# Designing a nanobody against a RelE/ParE family toxin

The target is a type II toxin-antitoxin system RelE/ParE family toxin from Xanthomonadaceae, and the binder is a nanobody. Every structure and binding outcome here is predicted, not measured.

Target sequence: MAVEWSKQAADERERLFRELDAKNPQAADRQDDAIGTLAGSLDGVASYQRLPDGTHFVPVKGYPVVLLYDRDPATGNATVLDLAPTRSDWKSTA

Starting nanobody: QVQLQESGGGLVQAGGSLRLSCAASGTFLRILYVGWYRQAPGKERELVASIIPGDITRYADSVKGRFTISRDNAKNTVYLQMNSLKPEDTAVYYCAVVFVDEDEPGEPKDYWGQGTQVTVSS

Predicted structure:
Amino acid sequence: MAVEWSKQAADERERLFRELDAKNPQAADRQDDAIGTLAGSLDGVASYQRLPDGTHFVPVKGYPVVLLYDRDPATGNATVLDLAPTRSDWKSTA
Amino acid sequence: QVQLQESGGGLVQAGGSLRLSCAASGTFLRILYVGWYRQAPGKERELVASIIPGDITRYADSVKGRFTISRDNAKNTVYLQMNSLKPEDTAVYYCAVVFVDEDEPGEPKDYWGQGTQVTVSS
């Protein structure tokens, strides 16, 4: 099974890294490592089921980020669809 | 807590159109996902359309080209425009959201609306 990254998810991963790296490079490295480790675990049979359509959401333990992914039941491949910060102060999204 | 208000259902003739609305209100930090699901009598609930941040959309094959999901971020409202309706589209339509609660930001939660009936007559 493979783990793929959508352009949206890859761009958001880079943005989150750059934002934190400007403030605390060691924390940025730890957060990005945690994101990568969680995403890498999707090449197995792990499943975080919250919705019946195959869309899953899973918090990155210890960090204010949620990973959204889709799994193709025919191939078992996972695609990371987005990373969403949990500590954003907002009422609506663009 | 999140509250959902669905509207826009009703009776329509085949070939007609309806626009469903799902308005989210309450206290939350972020909406991560909005999906429209439907359940016809005697059938299991199925995904119709969904939208996530970045305006990435998904559609069931049975509705592609006929239905369009969209959002109005100023109103925290997601729409399902349903065109070229068929009797087979008759169902209760549900809006579901996944959101980040301010009190537990590391544990996203889901919430479902009460449903709105769509009936398409031949």

Numbering is sequential along each chain, with no antibody scheme applied. Residues belong to the binder unless marked as the target's.

In the starting design, CDR1 places R30 against target A84 and P85, L32 against target V66, and Y33 against target L51 and D53. In CDR2, I52 and I56 meet target L81 and Q8, while R58 forms salt bridges with target D53 and D70. CDR3 covers target L51, F57, P59 and T86, and the framework reaches target P52, D53, K91 and T93.

Each candidate is made from the best design so far, called the reference, and compared with it.

## 1. R30N and R58K

R30 in CDR1 rests on target A84 and P85. R58 in CDR2 pairs with target D53 and D70 and hydrogen-bonds to target T55. Could R30N with R58K boost predicted affinity?

Result: No, predicted binding stays level, and the reference stands. N30 lies against target T86. K58 keeps the links to target T55 and D70 but only packs against target D53. Lysine appears to cover much of arginine's role.

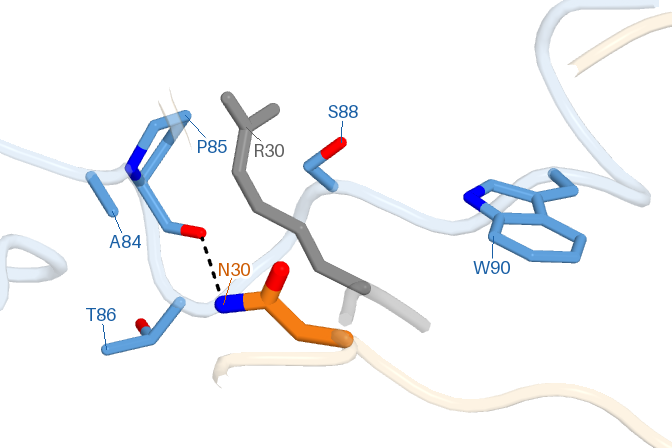
R30N near target A84, P85 and T86, with the old side chain gray, the new one orange and target residues blue. Throughout, dashed lines are the polar contacts of just the one model drawn; some don't hold up in repeat predictions, and the text doesn't count them.

## 2. L32K and G106I

L32 in CDR1 contacts target V66, and G106 in CDR3 grazes target P59. Is the L32K/G106I candidate expected to bind less well than the reference?

Result: Yes, weaker binding is predicted, and no reliable pose emerges. A charged lysine may be unwelcome beside a hydrophobic valine, though the two substitutions are not separated.

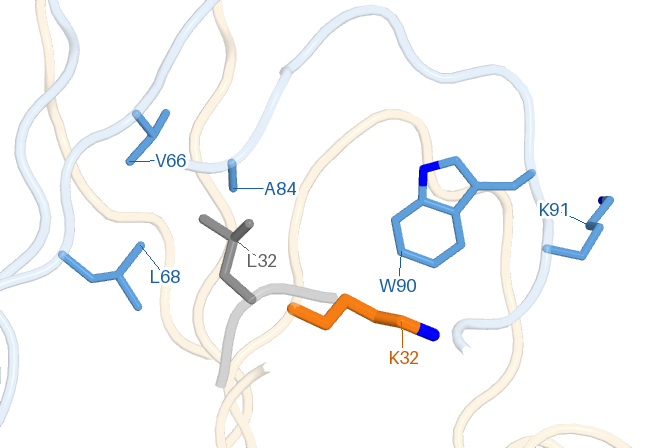
L32K laid onto the reference pose, near target V66, L68 and A84.

## 3. I31L and P105L

I31 in CDR1 lightly touches target W90, as P105 in CDR3 does target T86. Is the nanobody predicted to bind better with I31L and P105L?

Result: No, worse, with its placement uncertain. Such light contacts explain little, though losing proline could loosen CDR3.

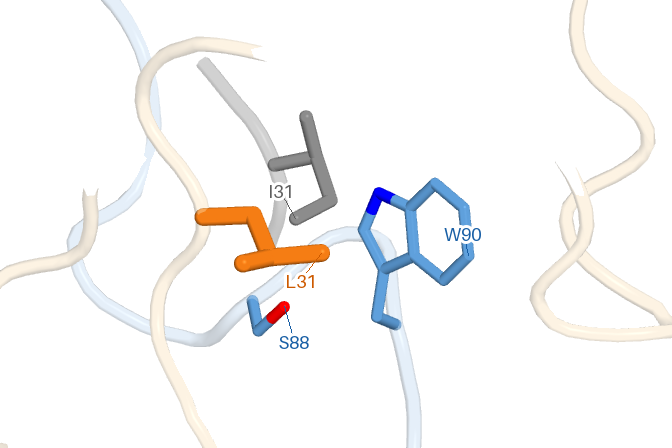
I31L beside target S88 and W90.

## 4. Y33N and V98I

Y33 in CDR1 leans on target L51 and hydrogen-bonds to target D53. V98 in CDR3 contacts target L51 and F57. Could Y33N with V98I raise predicted affinity?

Result: No, the pair is predicted to reduce binding, and the pose is unresolved. Asparagine may offer target L51 too little nonpolar surface, or isoleucine may fit poorly beside it.

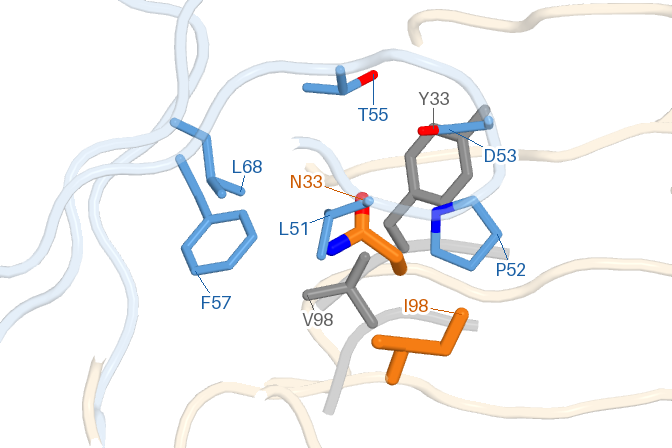
Y33N and V98I near target L51, D53 and F57.

## 5. L29Y and P108H

L29 in CDR1 brushes target T86 and S88, while P108 in CDR3 sits on target F57 and P59. Is weaker binding expected from L29Y with P108H?

Result: Yes, weaker binding is predicted, with no dependable pose. Proline's compact ring plausibly suits this nonpolar strand surface better than a polar histidine.

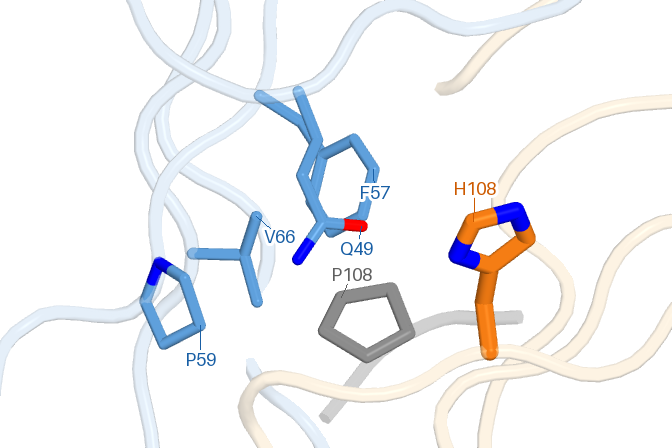
P108H near target F57 and P59.

## 6. P53K and R58Y

In CDR2, P53 just reaches target D82, and R58 engages target D53, T55 and D70. Is binding predicted to be better with P53K and R58Y?

Result: No, worse, and the complex is poorly defined. Tyrosine cannot form salt bridges with the target's aspartates, and replacing proline may also alter the loop.

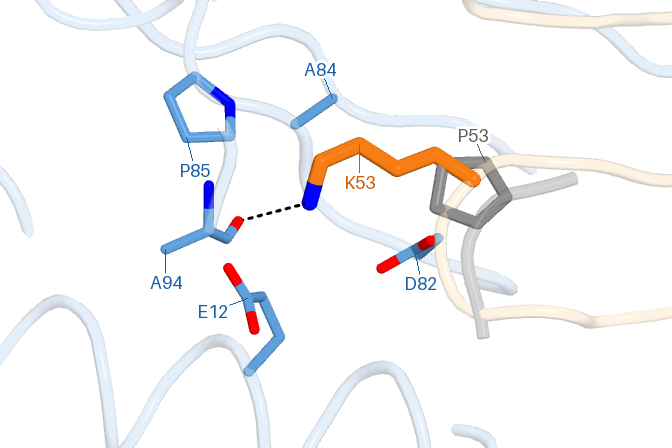
P53K near target D82, A84 and P85.

## 7. Y33R and D110N

Y33 in CDR1 contacts target L51 and D53, while D110 in CDR3 has no lasting target contact. Could Y33R with D110N boost predicted affinity?

Result: No, modelled binding drops, and no clear pose is found. Arginine could in principle pair with target D53, but its charge may sit badly against target L51.

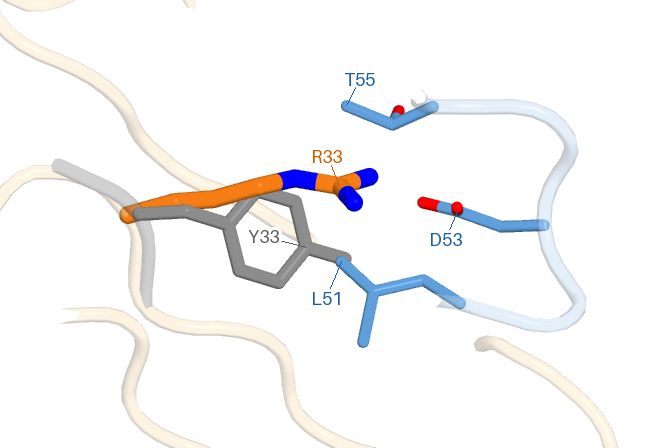
Y33R laid onto the reference pose, near target L51, D53 and T55.

## 8. S50R and I56S

In CDR2, S50 skims target D53 and I56 rests against target Q8, a helix residue. Is the S50R/I56S candidate expected to bind less well?

Result: Yes, weaker binding is predicted, and the pose is doubtful. Arginine may crowd a space already served by R58, while serine gives up isoleucine's packing surface.

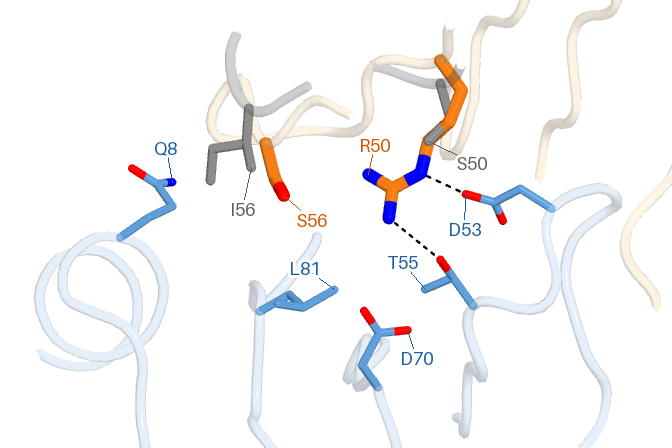
S50R and I56S near target Q8, D53, D70 and L81.

## 9. R30W and L32V

In CDR1, R30 contacts target A84 and P85, and L32 contacts target V66. Is the nanobody predicted to bind better with R30W and L32V?

Result: No, worse, without a trustworthy pose. Valine may be too short to replace leucine, or the rigid tryptophan may be hard to accommodate.

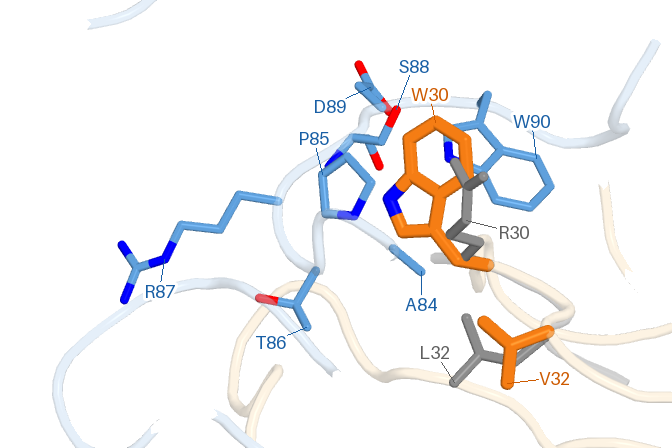
R30W and L32V laid onto the reference pose, near target A84, P85, T86 and W90.

## 10. L29I and L32T

In CDR1, L29 lies at the edge of target T86 and S88, and L32 meets target V66. Could L29I with L32T strengthen predicted binding?

Result: No, the pair is expected to weaken binding, and the placement is unsettled. Lysine, valine and threonine at 32 have each appeared in a candidate predicted to be weaker, suggesting that leucine matters, although none is tested alone.

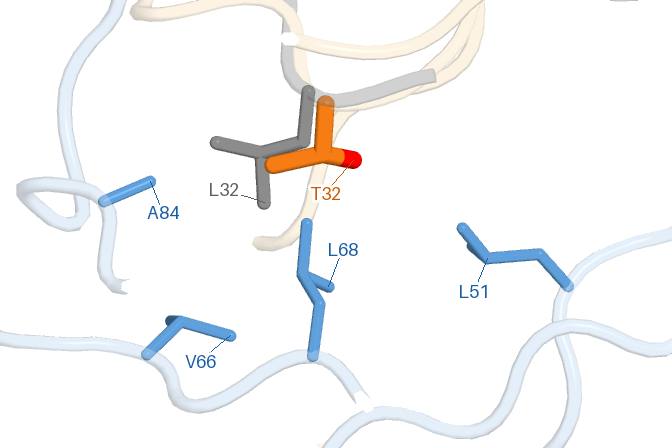
L32T near target L51, V66 and L68.

## 11. D55L and V98D

D55 in CDR2 makes no consistent target contact, while V98 in CDR3 touches target L51 and F57. Is weaker binding expected from D55L with V98D?

Result: Yes, weaker binding is predicted, with no credible pose. Burying aspartate against those hydrophobic residues is probably costly.

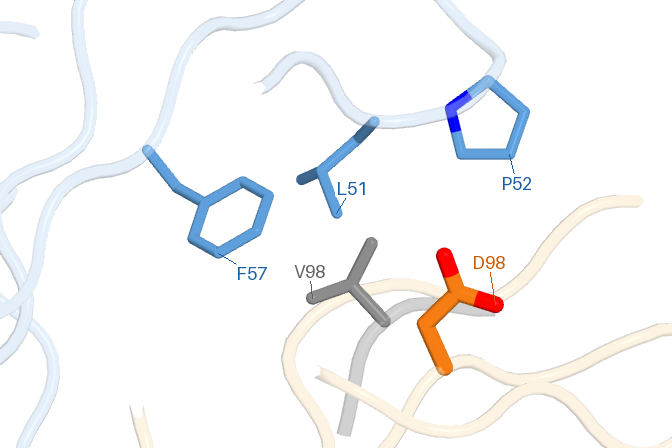
V98D near target L51, P52 and F57.

## 12. Y33L and V98T

Y33 in CDR1 contacts target L51 and hydrogen-bonds to target D53, and V98 in CDR3 meets target L51 and F57. Is binding predicted to be better with Y33L and V98T?

Result: Yes, better, and this candidate becomes the reference. The pose shifts: L33 packs against target L51 and D53 without the hydrogen bond, and T98 meets target P52. L32 gains target L51, framework L47 replaces Y37 against target P52, and the G106 backbone hydrogen-bonds to target Q49. A smaller but still hydrophobic residue at 33 may let this target loop settle in, though either substitution could be responsible.

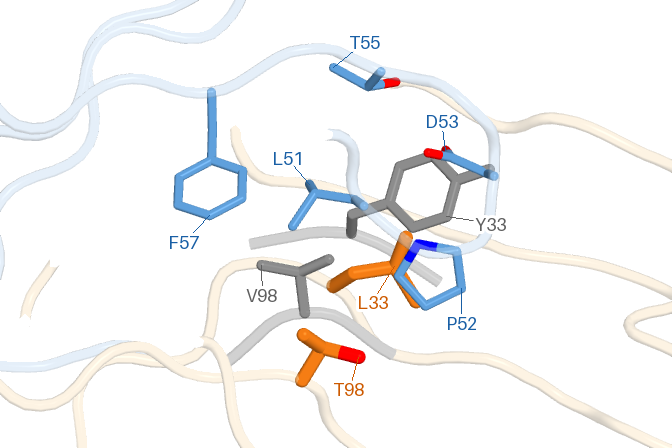
Y33L and V98T near target L51, P52, D53 and F57.

## 13. L33F and T98F

L33 in CDR1 lies against target L51 and D53, and T98 in CDR3 against target P52. Could L33F with T98F boost predicted affinity?

Result: No, the pair is predicted to reduce binding. The rings keep those contacts, F33 adds target P52, and the backbones of G26 and L29 gain hydrogen bonds to target T93 and S88. However, L47 loses target P52, and S50 loses its packing and hydrogen bond with target D53. The extra bulk may push the target loop away from these residues.

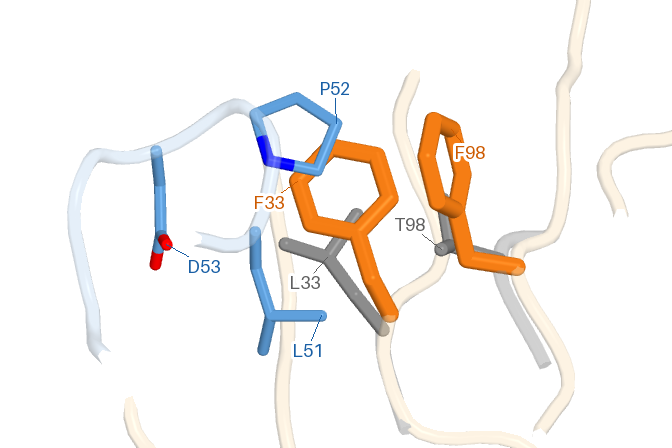
L33F and T98F beside target L51, P52 and D53.

## 14. L29I and I31F

In the reference's CDR1, L29 has no stable target contact and I31 packs against target W90. Is the L29I/I31F candidate expected to bind less well?

Result: No, comparable binding is predicted, and the reference is kept. F31 still meets target W90, I29 only brushes target P85, S88 and D89, and R30 loses target T86. Either hydrophobic side chain at 31 seems adequate for the tryptophan.

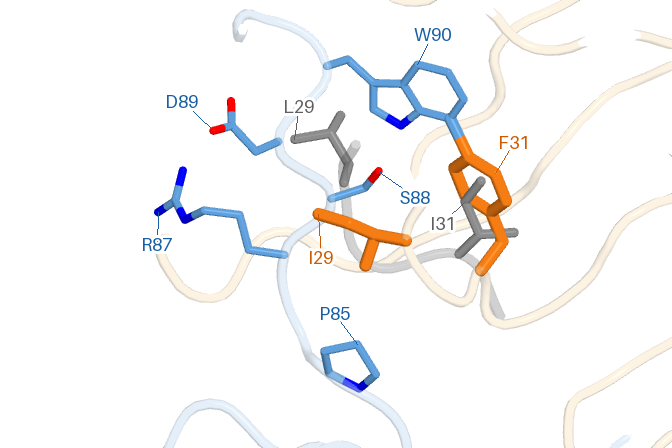
L29I and I31F near target P85, S88, D89 and W90, with the old binder laid onto the new pose.

## 15. G54N and R58K

In CDR2, the G54 backbone hydrogen-bonds to target D82. R58 forms salt bridges with target D53 and D70 and a hydrogen bond with target T55. Is the nanobody predicted to bind better with G54N and R58K?

Result: Yes, far better, and both substitutions enter the reference. N54 keeps the backbone bond, packs against target D82 and hydrogen-bonds to the backbone of target L81. K58 retains its bonds to target T55 and D70 and packs against target D53. I52 gains target L81 and Y37 regains target P52, while P53 loses target L68. Asparagine's hold on the strand is a plausible cause, since R58K gave no gain in candidate 1, but its partner and background differed there.

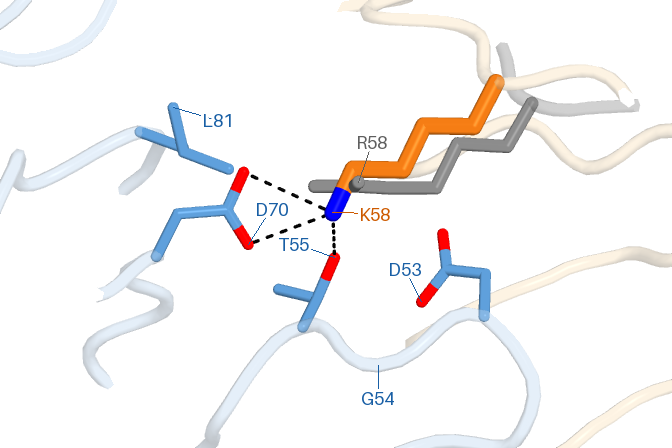
R58K near target D53, T55 and D70.

## 16. L29Y and R30L

In CDR1, L29 grazes target S88. R30 rests on target P85 and T86 and hydrogen-bonds to the backbone of the former. Could L29Y with R30L raise predicted affinity?

Result: No, computed binding stays level, so neither is adopted. Y29 packs against and hydrogen-bonds to target T86, and L30 meets target V66 and T86. CDR2 gains contacts with target L68 and Q8, but E102 loses target R87, P105 loses target P59, and Y37 loses target P52. Gains and losses appear to cancel.

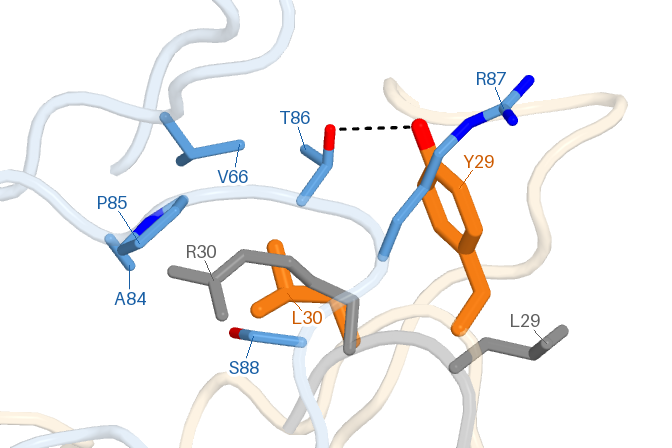
R30L and L29Y near target V66, P85, T86 and S88.

## 17. L33F and K58I

L33 in CDR1 contacts target L51 and D53, while K58 in CDR2 engages target D53, T55 and D70. Is weaker binding expected from L33F with K58I?

Result: Yes, far weaker binding is predicted, and no convincing pose remains. Candidate 13 held a pose with F33, so suspicion falls mainly on isoleucine, which would leave target D70 without its positive partner. The comparison does not isolate that substitution.

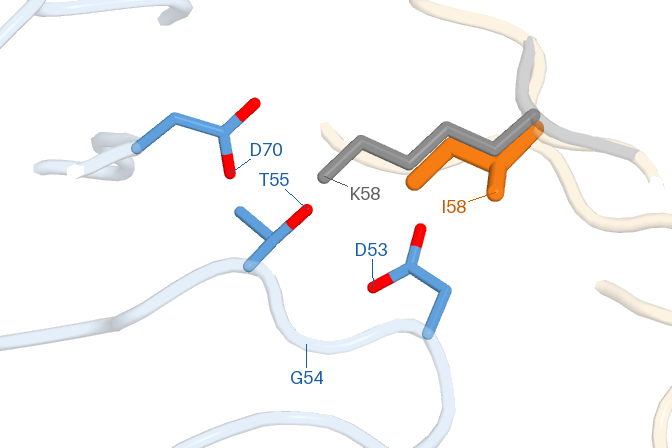
K58I laid onto the reference pose, near target D53, T55 and D70.

## 18. R30N and G106I

R30 in CDR1 contacts target P85 and T86, with a hydrogen bond to the former's backbone. The G106 backbone in CDR3 hydrogen-bonds to target Q49. Is binding predicted to be better with R30N and G106I?

Result: Yes, better, and this becomes the reference. N30 packs against target T86 and hydrogen-bonds to the backbone of target R87, while its own backbone pairs with that of target S88. I106 keeps the bond to target Q49 and adds packing on target P59. N54 gains a further hydrogen bond to target D82 and I56 meets target Q8, though Y37 loses target P52. Both substitutions appeared earlier in candidates that brought no gain, so their value probably depends on the surrounding design.

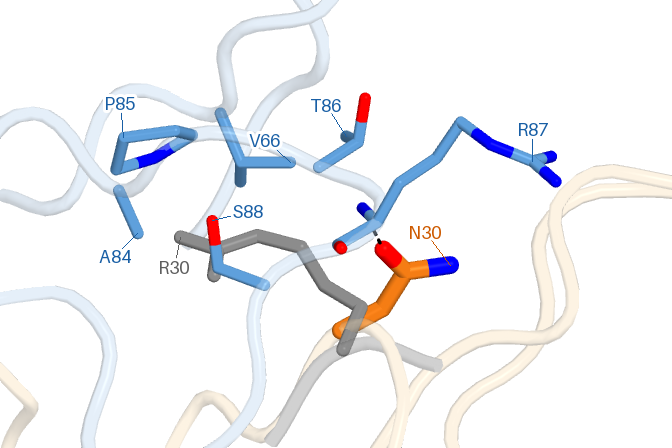
R30N near target P85, T86, R87 and S88.

## 19. L32I and P53S

L32 in CDR1 spans target L51, F57 and V66, and P53 in CDR2 sits on target A84. Could L32I with P53S boost predicted affinity?

Result: No, the pair is expected to reduce binding. I32 keeps target L51 and F57 but misses target V66. S53 hydrogen-bonds to target D82, while N54 loses its side-chain bond there. V100 and P108 gain target T86 and L51, but L47 and T98 lose target P52. Leucine's shape may span the patch better, and serine may merely compete with N54.

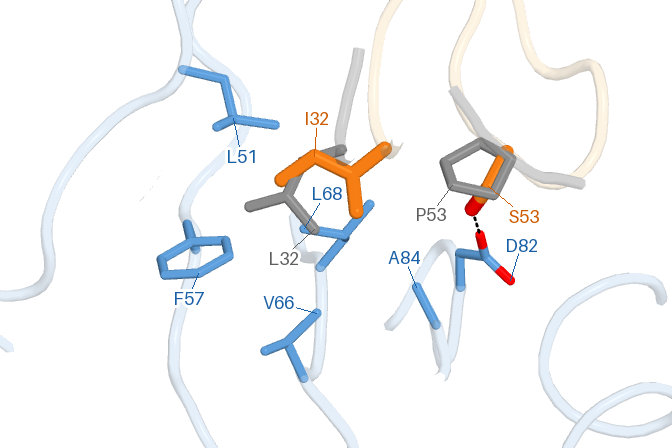
L32I and P53S near target L51, F57, V66, D82 and A84.

## The best design

Candidate 18 is the best overall, carrying R30N, Y33L, G54N, R58K, V98T and G106I. It is predicted to bind far better than the starting design, with a confidently modelled interface.

Final sequence: QVQLQESGGGLVQAGGSLRLSCAASGTFLNILLVGWYRQAPGKERELVASIIPNDITKYADSVKGRFTISRDNAKNTVYLQMNSLKPEDTAVYYCAVTFVDEDEPIEPKDYWGQGTQVTVSS

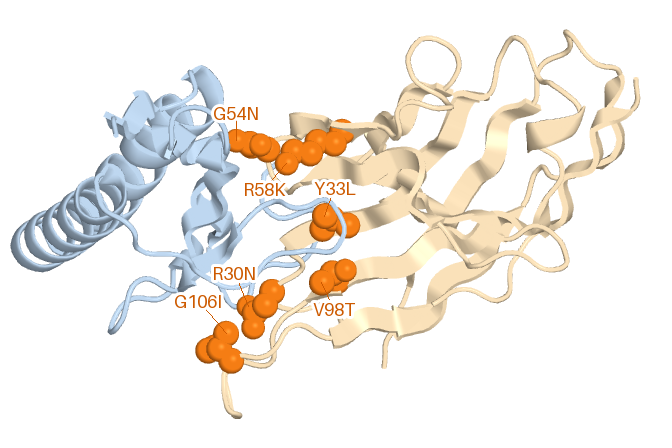
The whole final complex, with the target pale blue, the binder pale orange and side chains that differ from the start as orange spheres.

## What this target wants from a binder

The predictions favor moderately sized, uncharged side chains around target L51, P52, F57 and V66: leucine at 32 and 33 and threonine at 98. V100 and P108 also cover target F57, and I106 covers target P59. Target W90 sits among A24, I31, V34, N76, V78 and V97, a largely hydrophobic group in which position 31 also accepts phenylalanine.

Around these patches, the predictions favor matched polar partners. Position 58 needs a positive charge for target D70, with lysine in the best design. S50 hydrogen-bonds to target D53, and E102 pairs with target R87. Asparagine at 54 holds the strand at target L81 and D82, flanked by the nonpolar I52, P53 and I56, and asparagine at 30 holds the loop from target T86 to S88.

The predictions disfavor charge at 32, 33 or 98, phenylalanines at 33 and 98 together, replacing L32 or P53, and removing the charge at 58. Because all substitutions come in pairs, these preferences for individual positions remain inferences.